Designing a minibinder against a GPP34 family phosphoprotein

The target is a GPP34 family phosphoprotein from Eubacteriales.

Target sequence: MSDLSYTQEFLLCILKPQGTIPTFYSTQISTCLVAGGILELLNLNVISINDKKKIVVNNGTTLEKEYLRPLYQVICNSKKKDVKDIVSRYIFGTGKLLNEYIKSLSIPMVKENLISLETGGVFKTKTLYIPNEESVLRVVEKIRAEFLEGGPVSNETIILGALLYKSSAIKRYFSQYESDILKNRLNEVKKSKEGSFIKEMVDYIEALISVIGFIG

Starting binder sequence: DDDDDDLGGDFEDGEMAVALNRQASFLKNLAALGVDDPRIARVLKKVERAQAKYAASGKNDSDPALQREVALAGKDVYKILLSVPIEVDDN

Predicted structure:
């Protein structure tokens, strides 16, 4: 019933049933979580990106999506204002920034009972994010309906599909055959968005993942 | 560059091994892509030495000397990534 953003839908899809997050083990998943948040901030006109791939903070626009606050603050405090810089801070650190960001993303999802929180780990210090399986399946079936069954594809679903594919998380829910169809369909739909900001950002994020990611 | 407080810190539950593996995998991927940067080989040696020390320590995520080595290697990896151009393929 809740209106999840495509970044929150992505988070829901990458969570393991036992509540662990593979972001600690997957550079691609971590990059996609951060990239999704950057795309949301761009869509809200809270930030923009100039031709030199530098982020411009639009001080006249109020951030209404509180779950993006940790990412927004990292961006505002960045001296370089560079998408590579922001993403790499989340990937090559201790995981502190990423944990704070994931927790923030999850707050509205916990409130809506899409995720429940537990503690775990050797010292009971790690947060576990237990996904509601029915809610995961609803997101997966939306992707199936829009990409694999020939229906129209919204901008939000284009972004979500790109994140799932580039993170390799799509393999959890779709066979290799279905994944190949999804890839081809995604490329077709992106071409229909030629020249759009969404296609440009998705293409940049895909190129960035090719540089920093290894196949896990 | 000089703001690196979020690149060091506390590791738990095998987190140091994962951080080192991310650093090594990134550097190996750059080498496979043909990036010509002498820092890649040098920093990869630093990461591999840290991996060996971590294994020899009994996988001690709390070892301060290892934490410092991981953080310093992370700063080097970060600087290498910033210098790599991101080219969008035009098909």
């Amino acid at each position: 019933m809740s209106d999840l953003s495509y970044t929150q839908e992505f988070l829901l899809c990458i969570l393991k049933p036992q509540g662990t997050i593979p972001t600690f083990y997957s550079t691609q998943i971590s990059t996609c979580l951060v990239a999704g948040g950057i795309l949301e901030l761009l869509n809200l006109n809270v930030i923009s990106i100039n031709d030199k791939k530098k982020i411009v903070v639009n001080n006249g626009t109020t951030l209404e999506k509180e779950y993006l606050r940790p990412l927004y603050q990292v961006i505002c405090n960045s001296k370089k204002k560079d998408v590579k810089d922001i993403v790499s801070r989340y990937i090559f650190g201790t995981g502190k920034l990423l944990n704070e960001y994931i927790k923030s993303l999850s707050i509205p999802m916990v409130k809506e009972n899409l995720i429940s929180l537990e503690t775990g780990g050797v010292f009971k210090t790690k947060t576990l994010y237990i996904p509601n399986e029915e809610s995961v399946l609803r997101v997966v079936e939306k992707i199936r309906a829009e990409f694999l069954e020939g229906g129209p594809v919204s901008n939000e679903t284009i972004i979500l599909g790109a994140l799932l594919y580039k993170s390799s998380a799509i393999k959890r829910y779709f066979s290799q055959y279905e994944s190949d169809i999804l890839k081809n369909r995604l490329n077709e739909v992106k071409k229909s968005k030629e020249g759009s900001f969404i296609k440009e950002m998705v293409d940049y994020i895909e190129a960035l993942i090719s540089v920093i990611g290894f196949i896990g | 560059d000089d703001d690196d407080d979020d690149l060091g810190g506390d590791f738990e539950d095998g987190e140091m091994a994962v951080a080192l593996n991310r650093q090594a995998s990134f550097l190996k991927n750059l080498a496979a892509l043909g990036v010509d940067d002498p820092r890649i080989a040098r920093v990869l040696k630093k990461v591999e030495r840290a991996q060996a020390k971590y294994a020899a320590s009994g996988k001690n995520d709390s070892d301060p000397a290892l934490q410092r080595e991981v953080a310093l290697a992370g700063k080097d990896v970060y600087k290498i990534l910033l210098s790599v151009p991101i080219e969008v393929d035009d098909n």

All structures and binding outcomes here are model predictions, and experiments might show something different.

Trial 1 changes binder aspartate 13 to glutamate, arginine 22 to lysine and isoleucine 86 to valine. This variant is predicted to bind worse than the starting design, which remains the current lead. Arg22, in the binder's second helix, hydrogen-bonds to target Ser30 and the backbone of Thr23, Ser26 and Ile91. Lysine just rests against target Phe24, and the binder shifts. Glu13 stays peripheral and Val86 keeps the isoleucine's partners, so losing the branched guanidinium group is the likeliest cause.

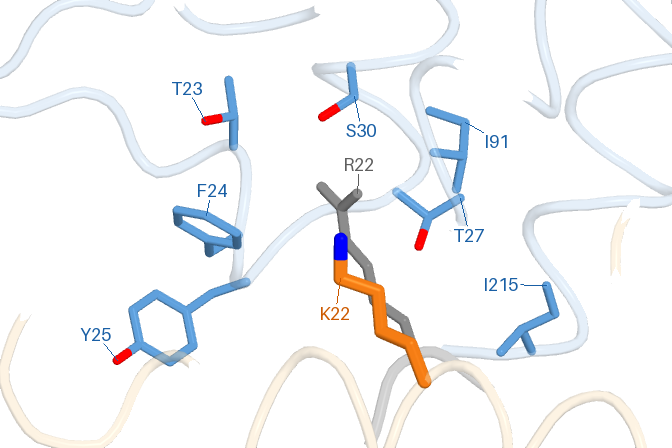
Arginine 22 to lysine, with the old side chain gray, the new one orange and target residues, including Thr23, Phe24, Ser30 and Ile91, blue. Only one of the repeated predictions is pictured each time, with dashes for its possible hydrogen bonds; the description keeps to bonds found in a majority of the models.

Trial 2 takes leucine 7 to phenylalanine and leucine 81 to methionine, giving a far stronger predicted hit than the current lead. In the first helix, Leu7 only grazes target Gly93 and Thr94, whereas phenylalanine reaches Phe92. In the fourth helix, Met81 keeps target Lys84, Phe92 and Ile212 as neighbours, trading Ser88 and a backbone hydrogen bond for Leu208 and Val211. Both replacements plausibly bury more hydrophobic surface, and both are carried forward.

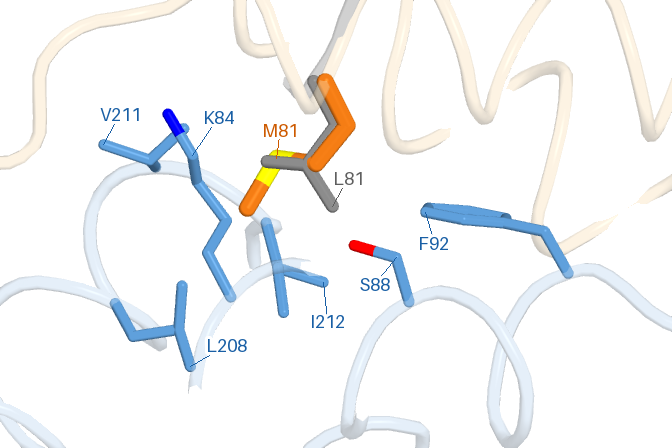
Leucine 81 to methionine, among target Lys84, Phe92, Leu208, Val211 and Ile212.

In trial 3, changing glycine 8 to asparagine and glutamate 12 to valine is predicted to help binding, and both are kept. These positions lie in the loop before the second helix. Glu12 hardly engages the target, while valine settles against its Thr125. Asn8 gives up the glycine's backbone hydrogen bond to target Thr94. This mixed exchange does not clearly explain the gain.

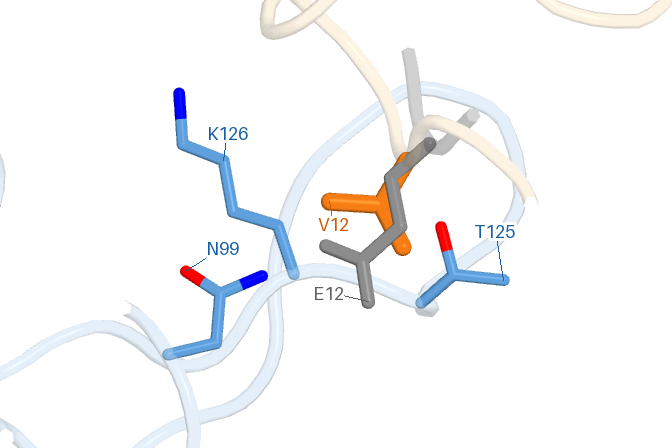
Glutamate 12 to valine, near target Asn99, Thr125 and Lys126.

Once trial 4 introduces phenylalanine 11 to leucine, tyrosine 78 to arginine and methionine 81 to glutamate, predicted affinity is far lower. Loop residue 11 loses its hold on target Thr94. In the fourth helix, Tyr78 hydrogen-bonds to target Asp85 and Arg89, whereas arginine makes neither bond and puts a positive charge beside Arg89. Glu81 bonds to target Ser88 but abandons the methionine's hydrophobic contacts. The binder docks differently, perhaps because of the new charges.

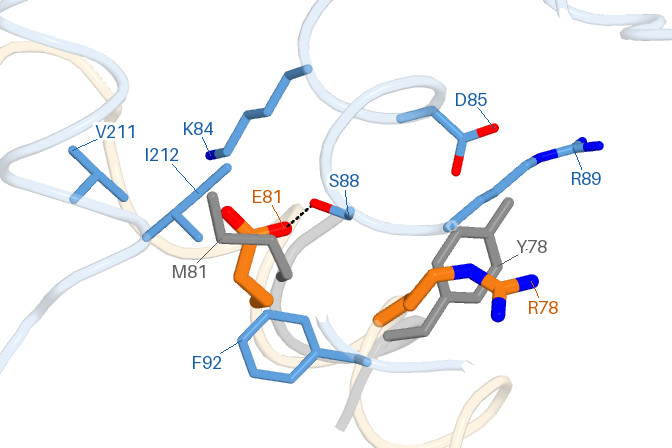
Methionine 81 to glutamate and tyrosine 78 to arginine, with target Asp85, Ser88, Arg89 and Phe92.

Trial 5 changes tyrosine 78 to tryptophan and leucine 82 to tyrosine, both in the fourth helix. This variant binds far worse in the model. Trp78 still bonds to target Asp85 and lies against Ser88 and Arg89, but the hydrogen bond to Arg89 goes. Tyr82 keeps the leucine's contacts with target Lys80, Lys84 and Asp85. The missing hydroxyl at 78 or the added bulk may matter, though the contacts change little for so large a loss.

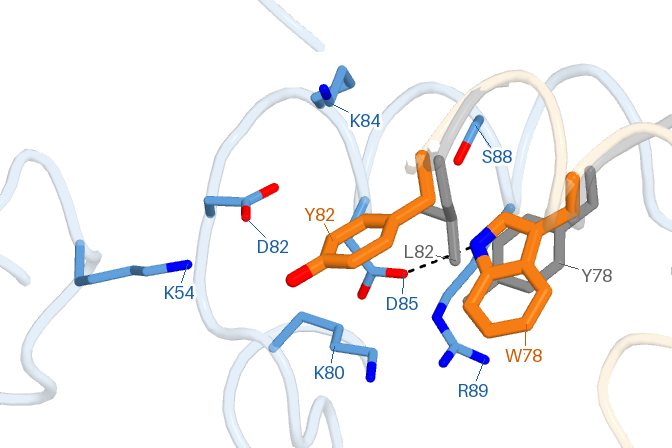
Tyrosine 78 to tryptophan and leucine 82 to tyrosine, with target Lys80, Lys84, Asp85 and Arg89.

Trial 6, with phenylalanine 11 to leucine and phenylalanine 26 to glutamate, is a far weaker predicted hit than the current lead. Leu11 again finds no stable partner. From the second helix, Phe26 covers target Phe92, Val211 and Ile212. Glutamate loses Val211 and bonds to the backbone of target Gly213 as the binder shifts. A carboxylate is probably costly on this greasy patch, but its effect cannot be separated from that of Leu11.

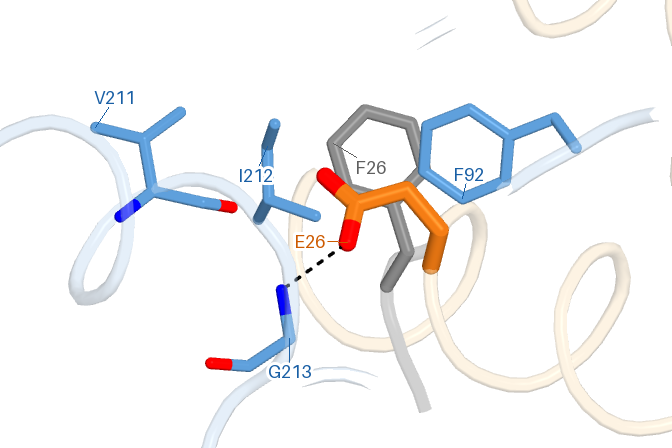
Phenylalanine 26 to glutamate, beside target Phe92, Val211, Ile212 and Gly213.

In trial 7, changing valine 12 to serine and arginine 22 to histidine hurts predicted binding badly. Ser12 lets go of target Thr125, and neighbouring binder Asp13 loses its contacts too. His22 meets target Thr27 and keeps the bond to the Ile91 backbone, but loses Ser26, Ser30 and Ile215. Like lysine, histidine seems unable to reproduce the arginine's spread of hydrogen bonds.

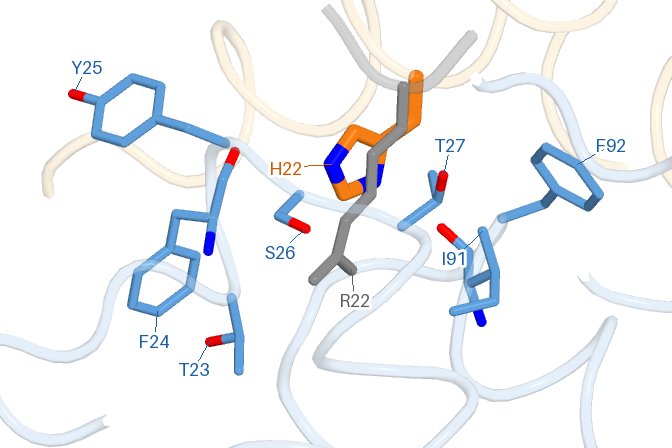
Arginine 22 to histidine, near target Ser26, Thr27 and Ile91.

With aspartate 2 to lysine and valine 12 to glutamate in the sequence for trial 8, predicted affinity is essentially unchanged, and neither is kept. Near the binder's N terminus, Lys2 forfeits a salt bridge to target Lys79, while Glu12 leaves target Thr125 and only brushes Asn99. Neither lost contact looks essential, which cautions against crediting valine alone for trial 3.

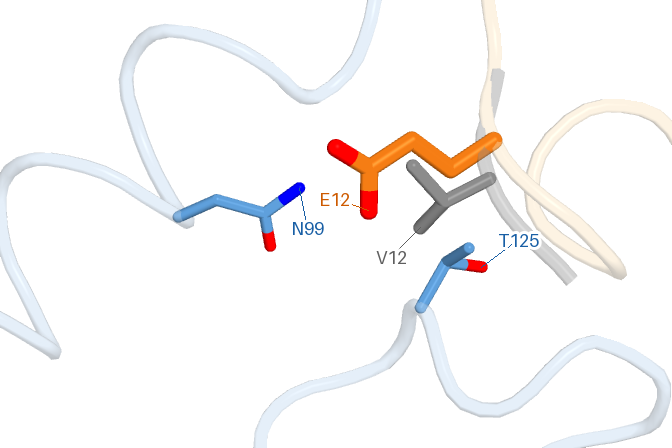
Valine 12 to glutamate, with target Asn99 and Thr125.

Trial 9 takes aspartate 13 to asparagine and valine 77 to leucine, and the variant is computed to bind far worse. Loop residue Asp13 touches target Gly121 and hydrogen-bonds to the Val122 backbone, and asparagine does neither. Leu77, in the fourth helix, still meets target Phe92, but binder Glu15 and Arg22 lose their bonds to target Asn99 and Ser30, respectively. The lost charge at 13 or the extra bulk at 77 could be responsible.

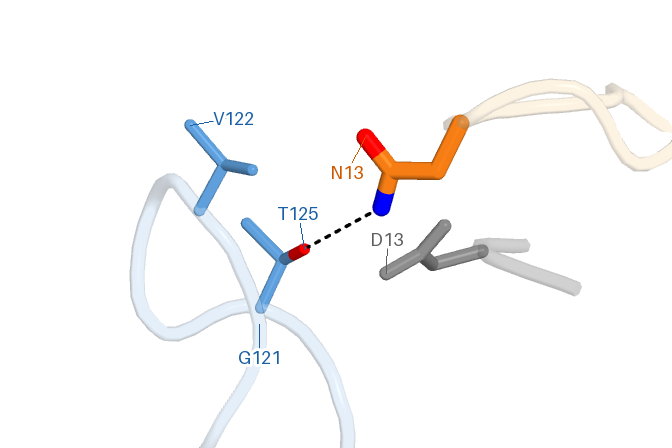
Aspartate 13 to asparagine, beside target Gly121, Val122 and Thr125.

Trial 10 combines arginine 22 to histidine, tyrosine 78 to glycine and isoleucine 86 to glutamine, making a far weaker predicted hit. His22 again misses target Ser26 and Ser30, and Gly78 has no side chain to offer target Asp85 and Arg89. Ile86, in the binder's tail, nestles among target Lys84, Tyr204, Ala207, Leu208 and Val211, whereas polar glutamine only skims Ala207. The binder shifts, and no single replacement can take the blame.

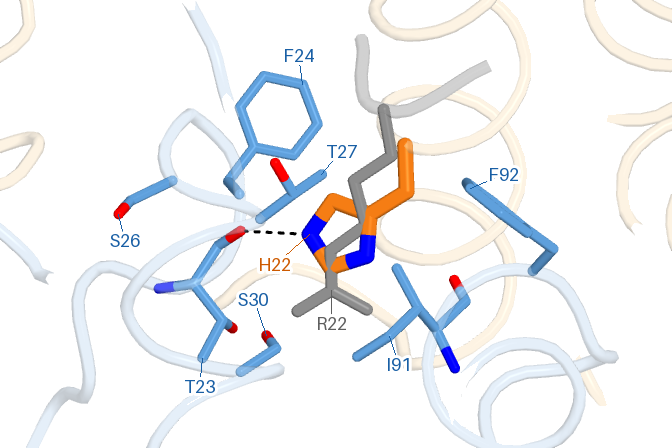
Arginine 22 to histidine, among target Ser26, Thr27, Ser30, Ile91 and Phe92.

In trial 11, the combination of alanine 71 to leucine, leucine 82 to valine and isoleucine 86 to valine sharply hurts modelled binding. Position 71, in the fourth helix, scarcely reaches target Thr94 with either residue. Val82 keeps its backbone bond to target Lys84 but loses Lys80, and Val86 loses target Val211. Shorter side chains may loosen the packing, although Val86 did reach Val211 in trial 1.

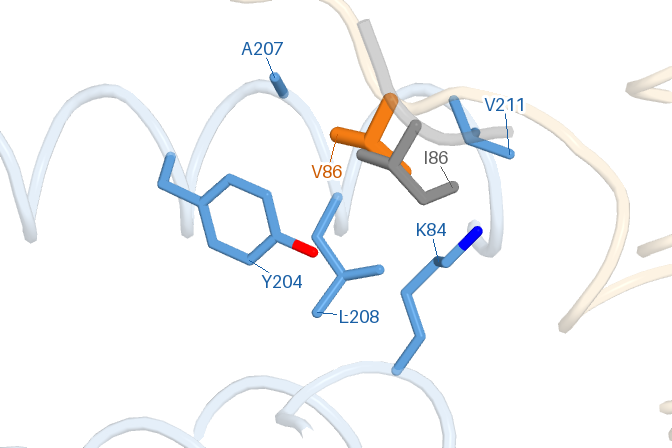
Isoleucine 86 to valine, with target Lys84, Tyr204, Ala207, Leu208 and Val211.

Once trial 12 brings in serine 62 to valine and valine 88 to glycine, expected affinity is about the same, so the current lead stands. Loop position 62 loses only a glancing contact with target Phe123. Gly88 gives up the valine's packing against target Asp203 and Tyr204, but binder Asp89 gains a salt bridge to target Lys84 and a hydrogen bond to Tyr204, which may compensate.

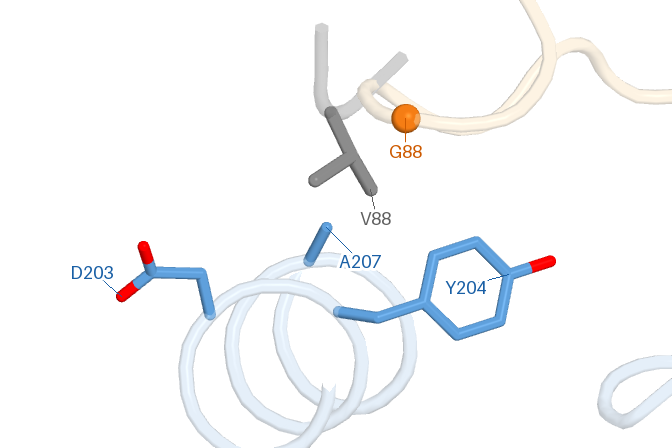
Valine 88 to glycine, near target Asp203, Tyr204 and Ala207.

Trial 13 changes phenylalanine 7 to lysine, valine 84 to alanine and valine 88 to alanine. This variant is predicted to bind far worse. In the current lead, Phe7 lies against target Phe92 and Gly93, while in the tail Val84 covers target Val211 and Val88 meets target Asp203 and Tyr204. The variant cannot be placed reliably, so lost hydrophobic packing is only a guess at the cause.

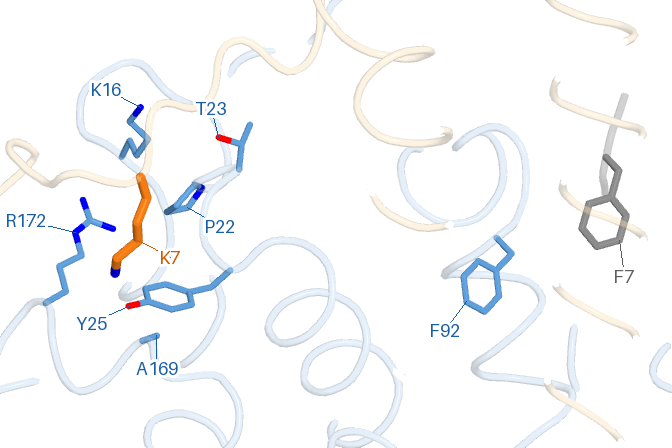
Phenylalanine 7 to lysine, overlaid on the current lead's pose, with target residues including Thr23, Tyr25 and Phe92.

Trial 14, with glutamate 15 to lysine and asparagine 29 to alanine in the second helix, is a weaker predicted hit than the current lead. Lys15 drops the hydrogen bond to target Asn99. Asn29 bonds to the backbone of target Ser210 and Val211 near a helix end, whereas alanine simply leans on Phe214. Either polar loss could account for the decline.

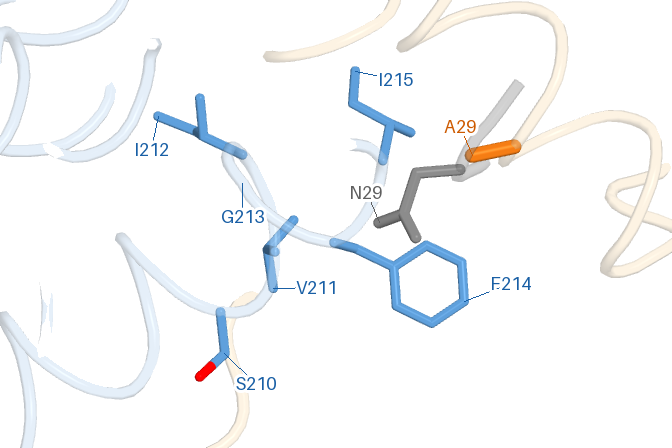
Asparagine 29 to alanine, alongside target Ser210, Val211, Gly213 and Phe214.

In trial 15, changing asparagine 8 to glycine, aspartate 13 to glutamate and valine 77 to alanine helps predicted binding, and all three are kept. Gly8 recovers its backbone bond to target Thr94. The longer Glu13 retains the aspartate's contacts and adds packing against target Val122 and Lys126. Ala77 still touches target Phe92, which now meets binder Tyr78 and no longer Phe7. The gain cannot be assigned to one replacement.

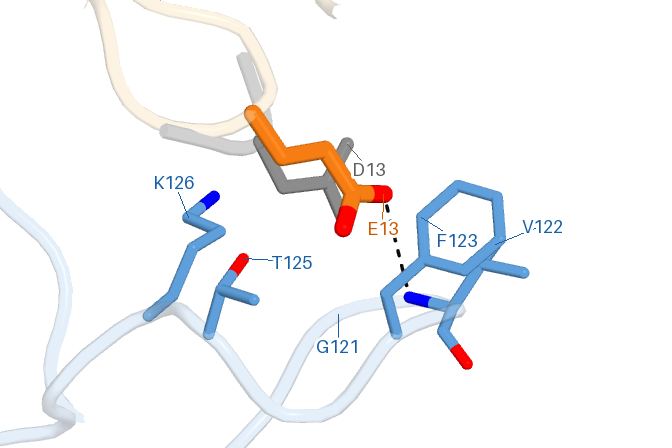
Aspartate 13 to glutamate, beside target Gly121, Val122 and Lys126.

That design is the best overall and is predicted to bind far better than the start, from which it differs by Phe7, Val12, Glu13, Ala77 and Met81.

Final binder sequence: DDDDDDFGGDFVEGEMAVALNRQASFLKNLAALGVDDPRIARVLKKVERAQAKYAASGKNDSDPALQREVALAGKDAYKIMLSVPIEVDDN

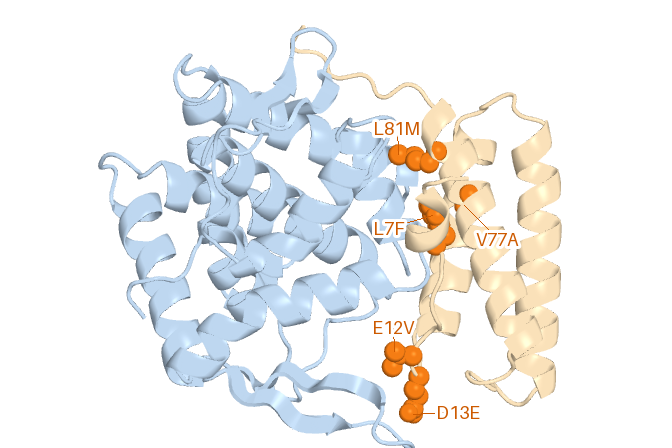
The final complex, with the target pale blue, the binder pale orange and side chains that differ from the start as orange spheres.

The predictions favor hydrophobic cover for target Phe92 and the surface from Tyr204 to Ile212, supplied by binder Phe26, Met81, Val84 and Ile86, with a small residue at 77. Binder Phe7 and Phe11 extend that cover toward target Gly93 and Thr94, and binder Leu82 fits against target Lys80 and Asp85. The favored polar residues are Arg22 and Asn29 for exposed target backbone, Tyr78 for target Asp85 and Arg89, Glu15 for target Asn99, and an acidic residue at 13 for the backbone of target Val122. Binder positions 2, 12, 62 and 88 appear more forgiving.

Because the replacements came in groups, these preferences are inferences. With that caveat, the predictions argue against charges at binder positions 7, 26, 78 and 81, extra bulk at 77, trimming the hydrophobic residues at 11, 82, 84 and 86, and even conservative substitutes for Arg22 or Tyr78.